The target is the addiction module toxin RelE: MYEIIISEKLSKKLIKLRKKNILQFNAIFKKAEEIQIDPQRYKNLRYPLNNLKRVHIDSHFVLLYSVDEETKTIILEDFIHHDFAY

The starting binder is a nanobody, numbered sequentially along its chain: QVQLQESGGGLVQPGGSLRLSCAASGFTFSEYFMYWVRQAPEKGLEWVSTIFDDGDLTYYKDSVKGRFTVSRDNAKNTLYLQMNSLKPEDAAQYYCARGYSDRGAFKYRGQGTQVTVSS

Predicted structure:
């Protein structure tokens, strides 16, 4: 099972999100637990972001993450509206 | 300028305990997640623990769960790592860090404090 690291960019968003939308906050971590089991199940984004993967949290927002297979770690990179996600 | 200074390392026997401290300055400490990372010889930086900005959520590397406890005192701008039941594999240079960047290792970290575990 993979370990989770949270990027500084995402951490700043999570600080605000916990106060503004606890449902989305909890959904991010629920999805992160699913990703820990099978980190490669979602497709990579297109070049030049082809090291990132995208997964929907809800109908409007996505979680971006990357996988470091050398350290068996998922890095939660960002949380954005899907219209801006590529 | 962001400054982080670790202390509290030393030599301890297997099964022993140490408490690490990290003094932070040059930024609003209470607005950032903080991290403990470590580095053994010939290895890269290894994530150990994450603590949320207000300290109410913590995460640990599986191999240290139940033995290590991260905490923070935002009034004193200080991060702590209580290490119990220390094992030889815990020996490393320990760093506190602010942030993980997509350019690799943790961007802001101190000079570290050495933890040595030997009988």
């Amino acid at each position: 099972m993979y370990e989770i690291i949270i990027s500084e960019k995402l951490s700043k968003k999570l600080i605000k999100l916990r106060k503004k939308n606890i449902l989305q906050f909890n959904a991010i971590f629920k999805k992160a637990e699913e990703i820990q089991i099978d980190p490669q199940r979602y497709k990579n984004l297109r070049y030049p972001l082809n090291n990132l993967k995208r997964v929907h949290i809800d109908s409007h927002f996505v979680l971006l993450y990357s996988v470091d297979e050398e350290t068996k770690t998922i890095i939660l990179e960002d949380f954005i509206h899907h219209d801006f996600a590529y | 300028q962001v400054q982080l200074q670790e202390s509290g390392g030393g030599l301890v026997q297997p099964g022993g305990s140490l408490r690490l401290s990290c003094a932070a300055s040059g930024f609003t400490f209470s607005e950032y997640f903080m991290y403990w990372v470590r580095q053994a010889p010939e290895k890269g930086l290894e994530w150990v623990s994450t603590i949320f900005d207000d300290g109410d959520l913590t995460y640990y590397k599986d191999s240290v769960k139940g033995r290590f406890t991260v905490s923070r005192d935002n009034a004193k701008n200080t991060l702590y790592l209580q290490m119990n039941s220390l094992k030889p594999e815990d020996a490393a240079q320990y760093y506190c860090a602010r942030g993980y960047s997509d350019r690799g290792a943790f961007k802001y970290r101190g000079q570290g404090t050495q933890v040595t575990v030997s009988s």

All structures here, and all verdicts on whether a mutation helps, harms or preserves binding, are computed rather than measured.

Q: Binder Tyr32 lies against target Glu8 and Lys12, hydrogen bonding to the lysine, while binder Asp53 rests on target Ile15. Do Y32S and D53P together leave RelE more firmly bound?

A: No, far less firmly, according to the prediction, so the starting nanobody remains the working design. No reliable pose emerges. Serine may be too short to replace the ring, and proline may distort CDR2, but their effects cannot be separated.

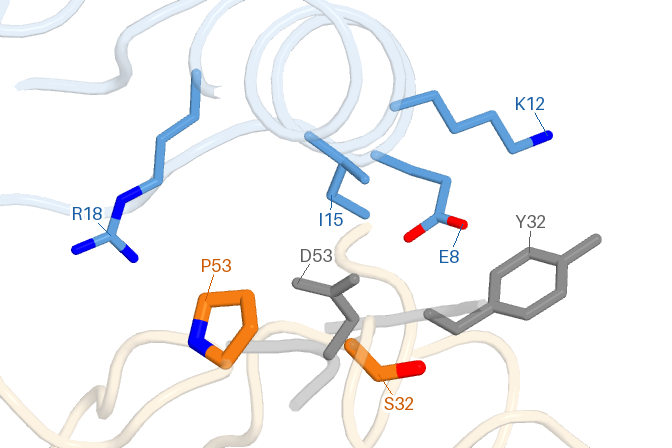
Y32S and D53P, with old side chains in gray, new ones in orange, and target Glu8, Lys12, Ile15 and Arg18 in blue. Here and below, any dashes link polar atoms that lie close in one sampled model; only those that persist from model to model count as bonds in the text.

Q: Binder Gly99, in CDR3, only grazes target Glu8. How would you characterise the effect of G99E?

A: Very unfavourable: predicted binding suffers greatly, and glycine stays. The variant cannot be placed with confidence. Glutamate plausibly adds bulk where there is little room and brings a negative charge close to that of target Glu8.

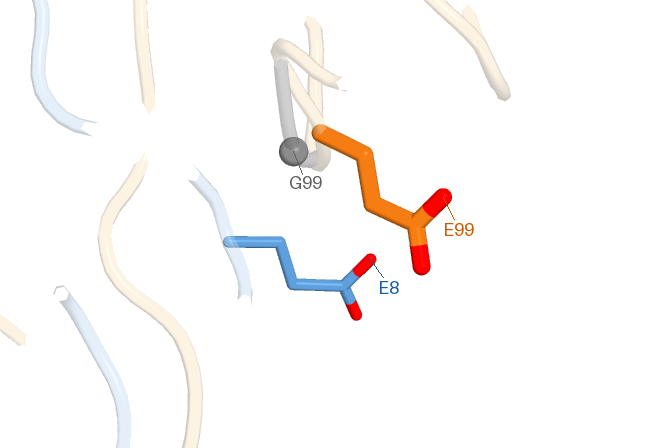
G99E beside target Glu8.

Q: Binder Phe52 sits against target Ile6, Phe25 and Phe29, whereas binder Phe106 makes no lasting contact with RelE. Is it true that a variant with F52L and F106K binds more poorly?

A: Yes, it is predicted to bind much more poorly, and both mutations are dropped. Its pose is uncertain. Leucine may cover the hydrophobic patch less fully than a ring does, though the lysine could also unsettle CDR3.

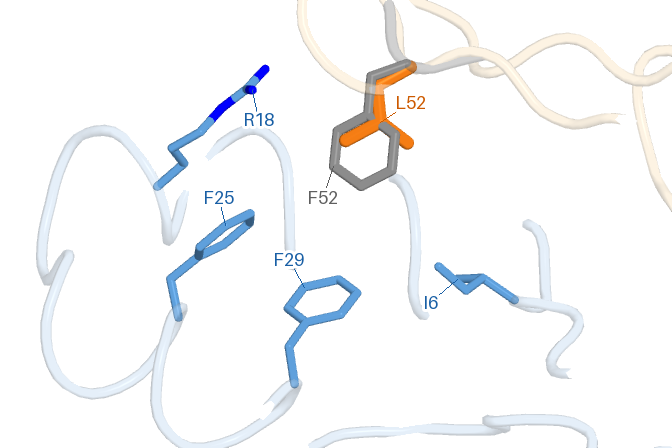
F52L laid onto the earlier design's pose, with target Ile6, Arg18, Phe25 and Phe29.

Q: Binder Phe33 nestles among target Ile6, Ser11, Leu14 and Ile15. Does binding drop with F33P?

A: Yes, computed binding drops steeply, so phenylalanine stays. There is no dependable structure to inspect, but proline probably cannot span the target's strand and helix as the ring does, and it may also bend CDR1.

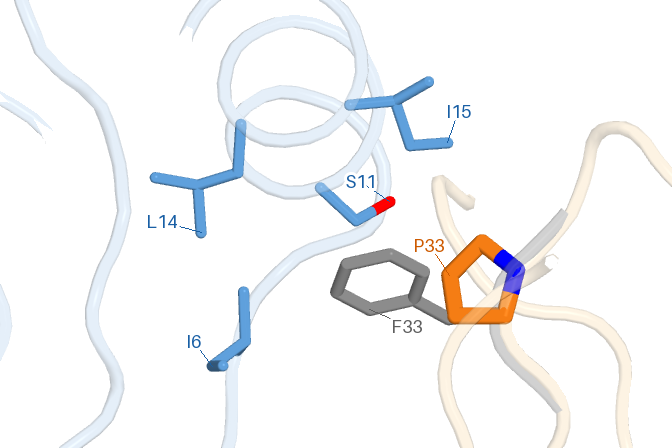
F33P laid onto the earlier design's pose, with target Ile6, Ser11, Leu14 and Ile15.

Q: Binder Leu57, in CDR2, leans on target Phe25. Could L57W weaken the interaction?

A: Yes, it is expected to weaken it, and the variant is set aside. Where the tryptophan settles is unresolved. Both side chains are hydrophobic, so the likelier difficulty is the size and shape of the indole.

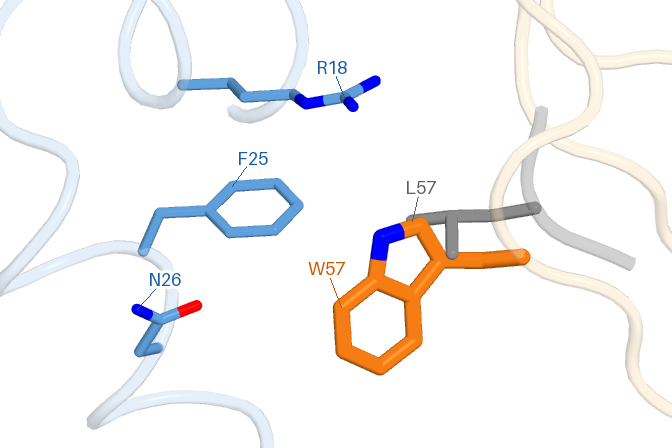
L57W near target Arg18, Phe25 and Asn26.

Q: Binder Arg98 forms a salt bridge with target Glu8. Binder Tyr100 covers target Ile5 and Ile75, and its backbone hydrogen bonds to that of target Glu8. What do R98Y and Y100L do to binding?

A: They severely impair modelled binding, and neither is kept. No convincing complex emerges. Losing the charge pair, trading a broad ring for leucine, or both could be responsible.

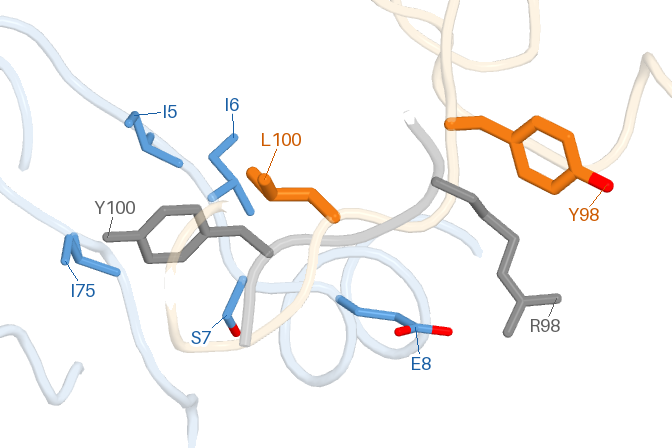
R98Y and Y100L with target Ile5, Ile6, Ser7, Glu8 and Ile75.

Q: Binder Tyr35 hydrogen bonds to the backbone of target Ile6, and binder Asp54 makes a salt bridge with target Arg18. Is RelE held more firmly after Y35T and D54Q?

A: No, the predicted hold is far weaker, and the working design stands. Without a trustworthy pose, the cause is open. Branched threonine or the longer glutamine may simply fit poorly, so this does not show that either old bond is essential.

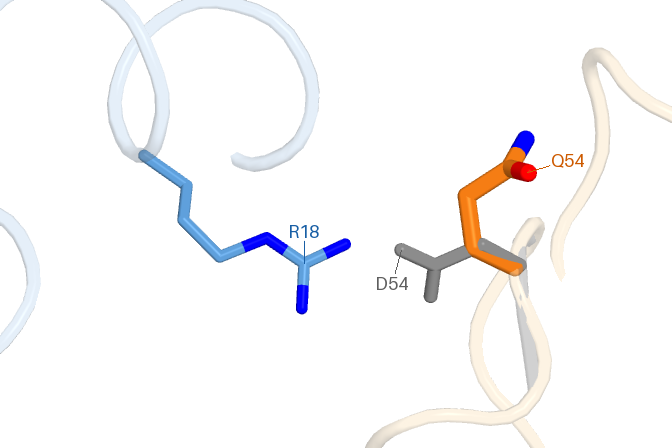
D54Q laid onto the earlier design's pose, with target Arg18.

Q: Binder Asp53 touches target Ile15, and binder Gly99 brushes target Glu8. What is the effect of D53L with G99Y?

A: Strongly unfavourable for computed binding, so both are discarded. The new contacts are unknown. Like G99E, this variant puts a large side chain at 99, suggesting crowding or a need for glycine's flexibility, although D53L may contribute here.

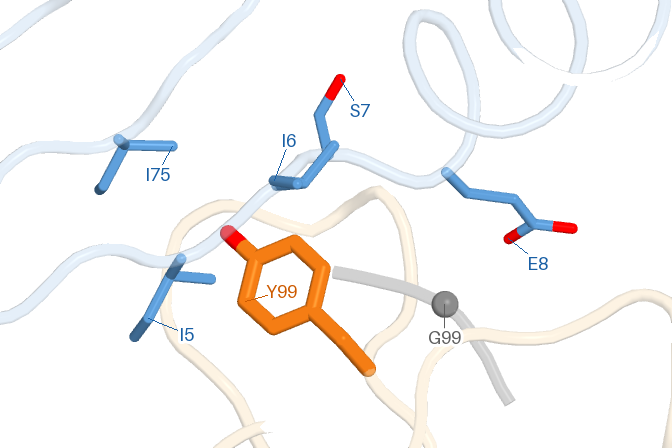
G99Y with target Ile5, Ile6, Ser7, Glu8 and Ile75.

Q: Binder Phe33 contacts target Ile6, Ser11, Leu14 and Ile15, while binder Asp102 has no regular partner on RelE. A colleague expects F33Q with D102S to bind more poorly; do you agree?

A: The prediction agrees, by a wide margin, and neither mutation is retained. The pose is unsettled. Polar glutamine seems a poor match for this largely hydrophobic patch, though an effect of D102S cannot be excluded.

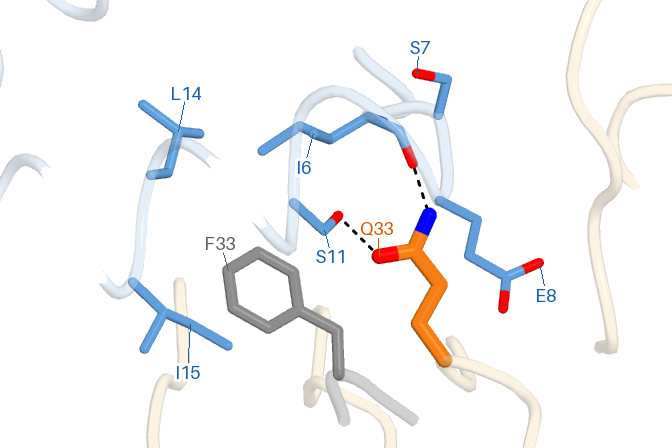
F33Q among target Ile6, Ser7, Glu8, Ser11, Leu14 and Ile15.

Q: Y32A removes the binder ring that meets target Glu8 and Lys12. Does binding drop?

A: Yes, predicted binding drops, and tyrosine stays. No clear pose results, but this single mutation suggests that the tyrosine supplies packing or loop support that a methyl group cannot.

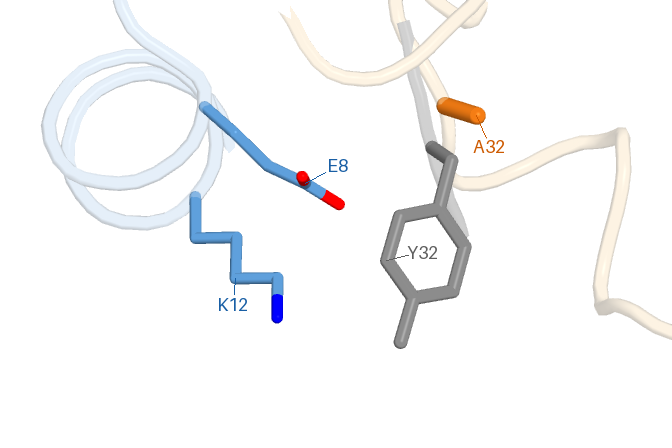
Y32A beside target Glu8 and Lys12.

Q: Binder Glu31 scarcely reaches target Ile15, while binder Phe52 engages target Ile6, Phe25 and Phe29. Could E31T with F52L weaken the interaction?

A: Yes, weaker binding is expected, and the pair is left behind. The arrangement of the complex is doubtful. F52L now features in two weaker variants, which casts suspicion on it without isolating it.

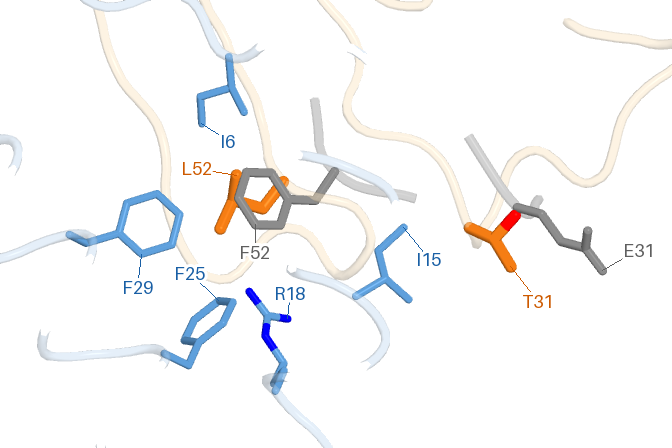
E31T and F52L with target Ile6, Ile15, Arg18, Phe25 and Phe29.

Q: Binder Tyr100 lies over target Ile5 and Ile75, and binder Phe106 has no stable target contact. What do Y100F and F106D do to binding?

A: They greatly impair it in the prediction, so neither goes forward. No secure pose is found. Y100F removes only a hydroxyl, whereas F106D, like F106K earlier, puts a charge where a ring may support CDR3. Either could matter.

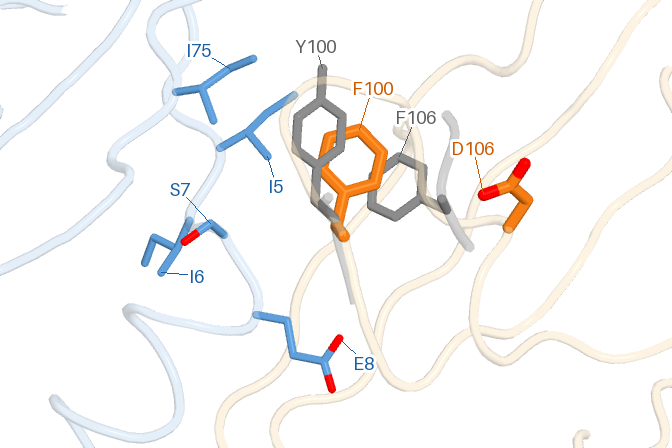
Y100F and F106D with target Ile5, Ile6, Ser7, Glu8 and Ile75.

Q: Binder Tyr32 meets target Glu8 and Lys12, and binder Tyr100 meets target Ile5 and Ile75. Do Y32H and Y100F leave RelE more firmly bound?

A: No, less firmly, as modelled, and both tyrosines remain. The contacts cannot be read reliably. Keeping rings at both positions is apparently not enough, though which tyrosine is missed is unclear.

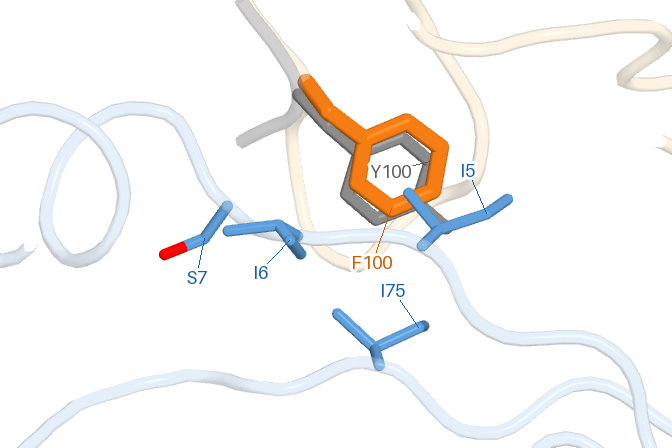
Y100F with target Ile5, Ile6, Ser7 and Ile75.

Q: Binder Asp54 pairs its charge with target Arg18, and binder Leu57 rests on target Phe25. How would you characterise D54N with L57I?

A: Favourable: predicted binding improves, and both mutations enter the working design. Asn54 only skims target Arg18, while Ile57 keeps the contact with target Phe25. Binder Tyr59 gains packing against target Ile4 and binder Asp62 a backbone hydrogen bond with target Glu3, though binder Tyr32 leaves target Glu8. A small shift in seating may outweigh the lost salt bridge, but neither mutation can take the credit alone.

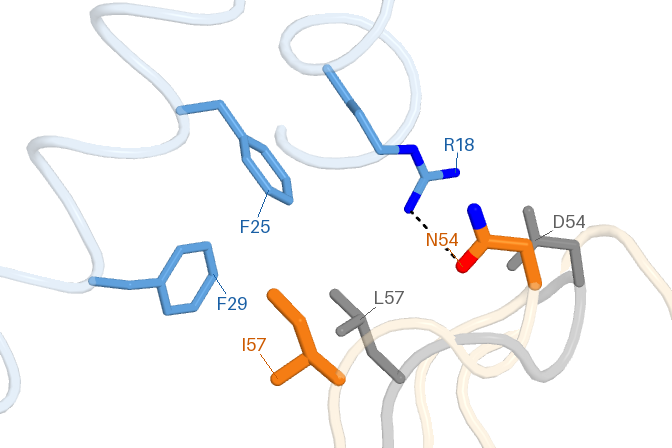
D54N and L57I with target Arg18, Phe25 and Phe29.

Q: Binder Tyr35 offers a hydrogen bond to the backbone of target Ile6. Is it true that Y35N binds more poorly than the working design?

A: No, it is predicted to bind far more strongly, and Y35N is carried forward. Asn35 itself makes no persistent target contact. Binder Tyr59 now reaches target Ile6, and binder Tyr32 trades its packing on target Lys12 for Glu8. These changes do not fully explain so large a gain; perhaps removing the bulky ring lets neighbouring residues settle better. In the earlier Y35T variant, threonine's branching or the accompanying D54Q may have masked such a benefit.

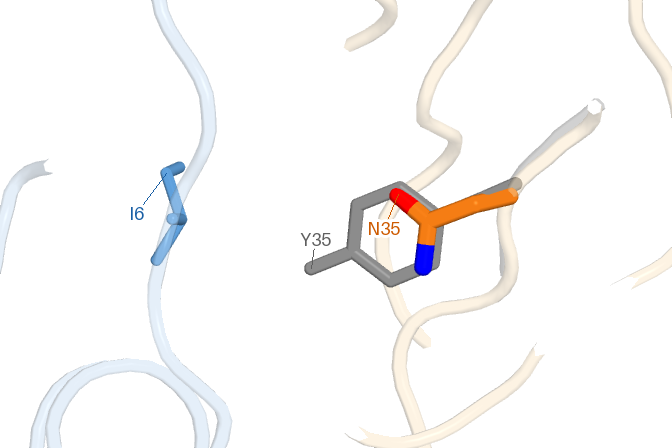
Y35N near target Ile6.

Q: Binder Tyr32 now rests on target Glu8, and binder Tyr59 on target Ile6 and Phe29. Does binding drop with Y32L and Y59F?

A: Yes, computed binding drops, and the working design is unchanged. Both new side chains keep those partners, and binder Phe106 gains target Ile5. However, binder Ile57 loses a contact with target Phe29, and binder Tyr100 one with target Ser7. The cost may lie in these indirect changes, but the contacts give no clear explanation.

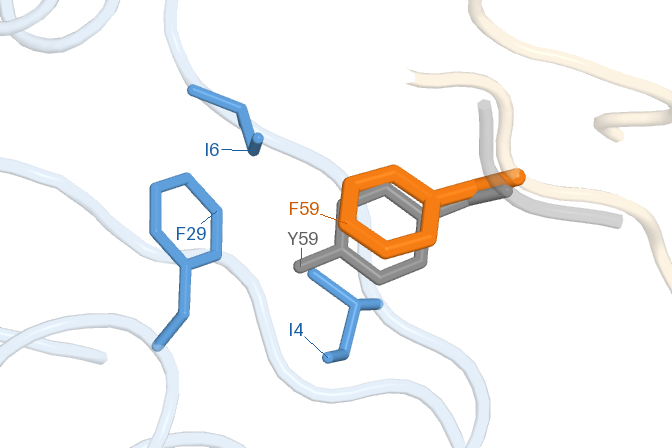
Y59F with target Ile4, Ile6 and Phe29.

Q: Binder Tyr59 still touches target Ile6 and Phe29, while binder Arg103 just brushes target Asn51. Could Y59M with R103N weaken the interaction?

A: Unlikely; the pair is predicted to strengthen it, and both join the working design. Met59 lies against target Ile4 and Ile6, and Asn103 has no consistent target partner. Binder Tyr32 regains target Lys12, while binder Ile57 parts from target Phe29. Flexible methionine may suit the strand's aliphatic side chains, although R103N could also be responsible.

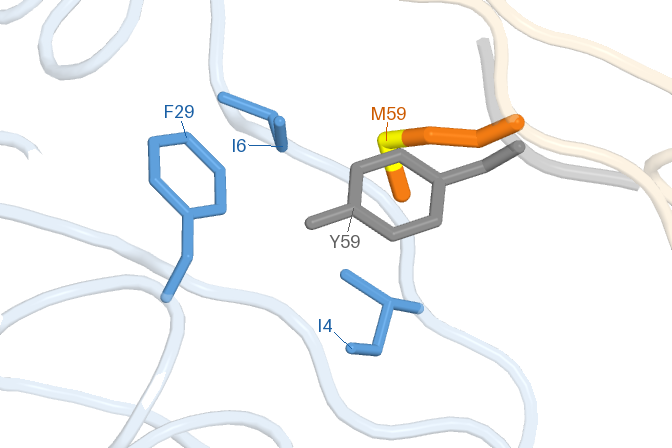
Y59M with target Ile4, Ile6 and Phe29.

Q: Binder Phe52 spans target Ile6, Phe25 and Phe29, and binder Asn54 now hydrogen bonds to target Arg18. What do F52L and N54D do to binding?

A: They sharply impair predicted binding and are not kept. Leu52 retains only target Phe29. Asp54 recovers its salt bridge with target Arg18, but binder Asp56 loses its own, and binder Asp62 loses its backbone bond with target Glu3. One salt bridge thus replaces another while hydrophobic coverage shrinks, which plausibly accounts for the decline.

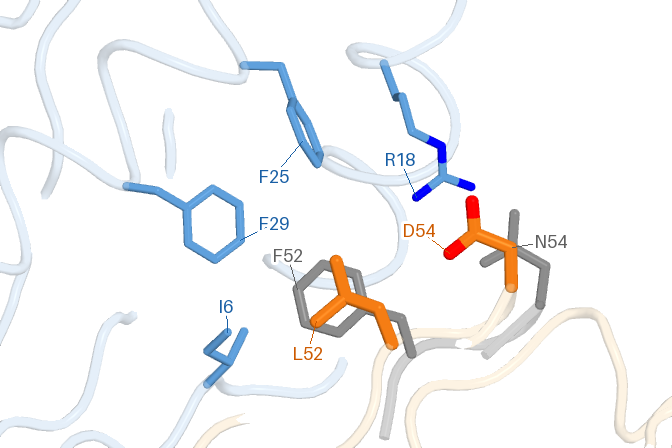
F52L and N54D with target Ile6, Arg18, Phe25 and Phe29.

Q: Binder Tyr100 presses against target Ile5 and Ile75 and bonds backbone to backbone with target Glu8. Does Y100N leave RelE more firmly bound?

A: No, less firmly, by computation, so tyrosine stays. Asn100 makes only glancing contact with target Glu8, and both the packing and the backbone bond disappear. The ring probably helps hold the main chain where that bond can form.

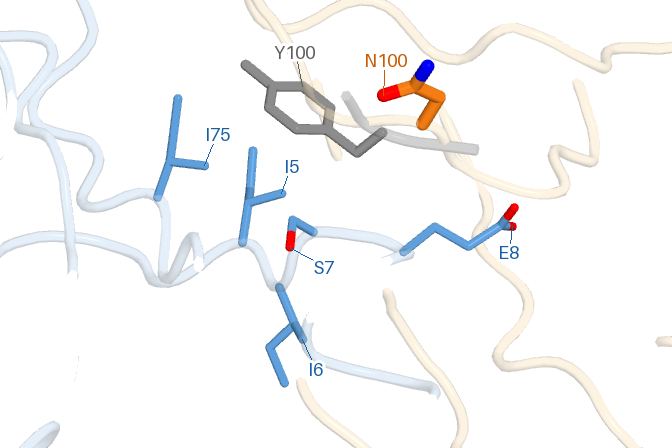
Y100N with target Ile5, Ile6, Ser7, Glu8 and Ile75.

The best design carries Y35N, D54N, L57I, Y59M and R103N, has a confidently modelled interface, and is predicted to bind far better than the start: QVQLQESGGGLVQPGGSLRLSCAASGFTFSEYFMNWVRQAPEKGLEWVSTIFDNGDITMYKDSVKGRFTVSRDNAKNTLYLQMNSLKPEDAAQYYCARGYSDNGAFKYRGQGTQVTVSS

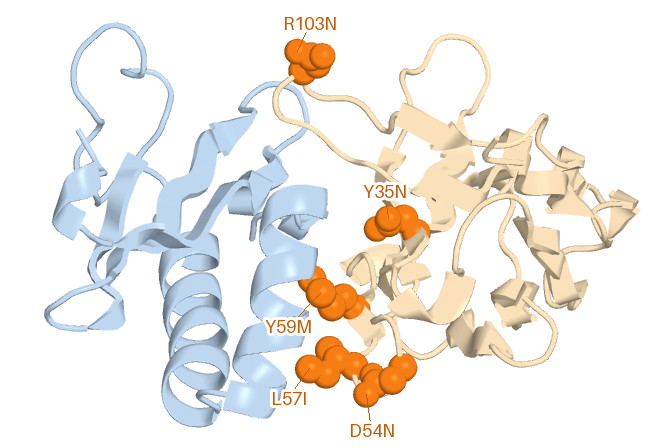
The final complex, with RelE in pale blue, the nanobody in pale orange, and side chains that differ from the start as orange spheres.

Against RelE, the predictions favour aromatic rings over the hydrophobic patches: binder Phe33 on target Ile6, Leu14 and Ile15, binder Phe52 on target Ile6, Phe25 and Phe29, and binder Tyr100 on target Ile5 and Ile75. Binder Tyr32 and the untested Trp47 extend that packing. Nearby, the predictions favour asparagine over tyrosine at binder position 35, the only gain traced to a single mutation. Hydrophobic Ile57 and Met59 and neutral Asn54 and Asn103 in the binder are supported only as members of pairs.

Around this core, the favoured design matches the target's charges, with binder Asp53 and Asp56 at target Arg18, binder Lys61 at target Glu3, and binder Arg98 at target Glu8. The predictions argue against removing the binder's rings at 32, 33 or 100, adding bulk at Gly99, or placing tryptophan at 57. Less directly, since these mutations never come alone, they also argue against leucine at 52, proline or leucine at 53, and a charge at 106.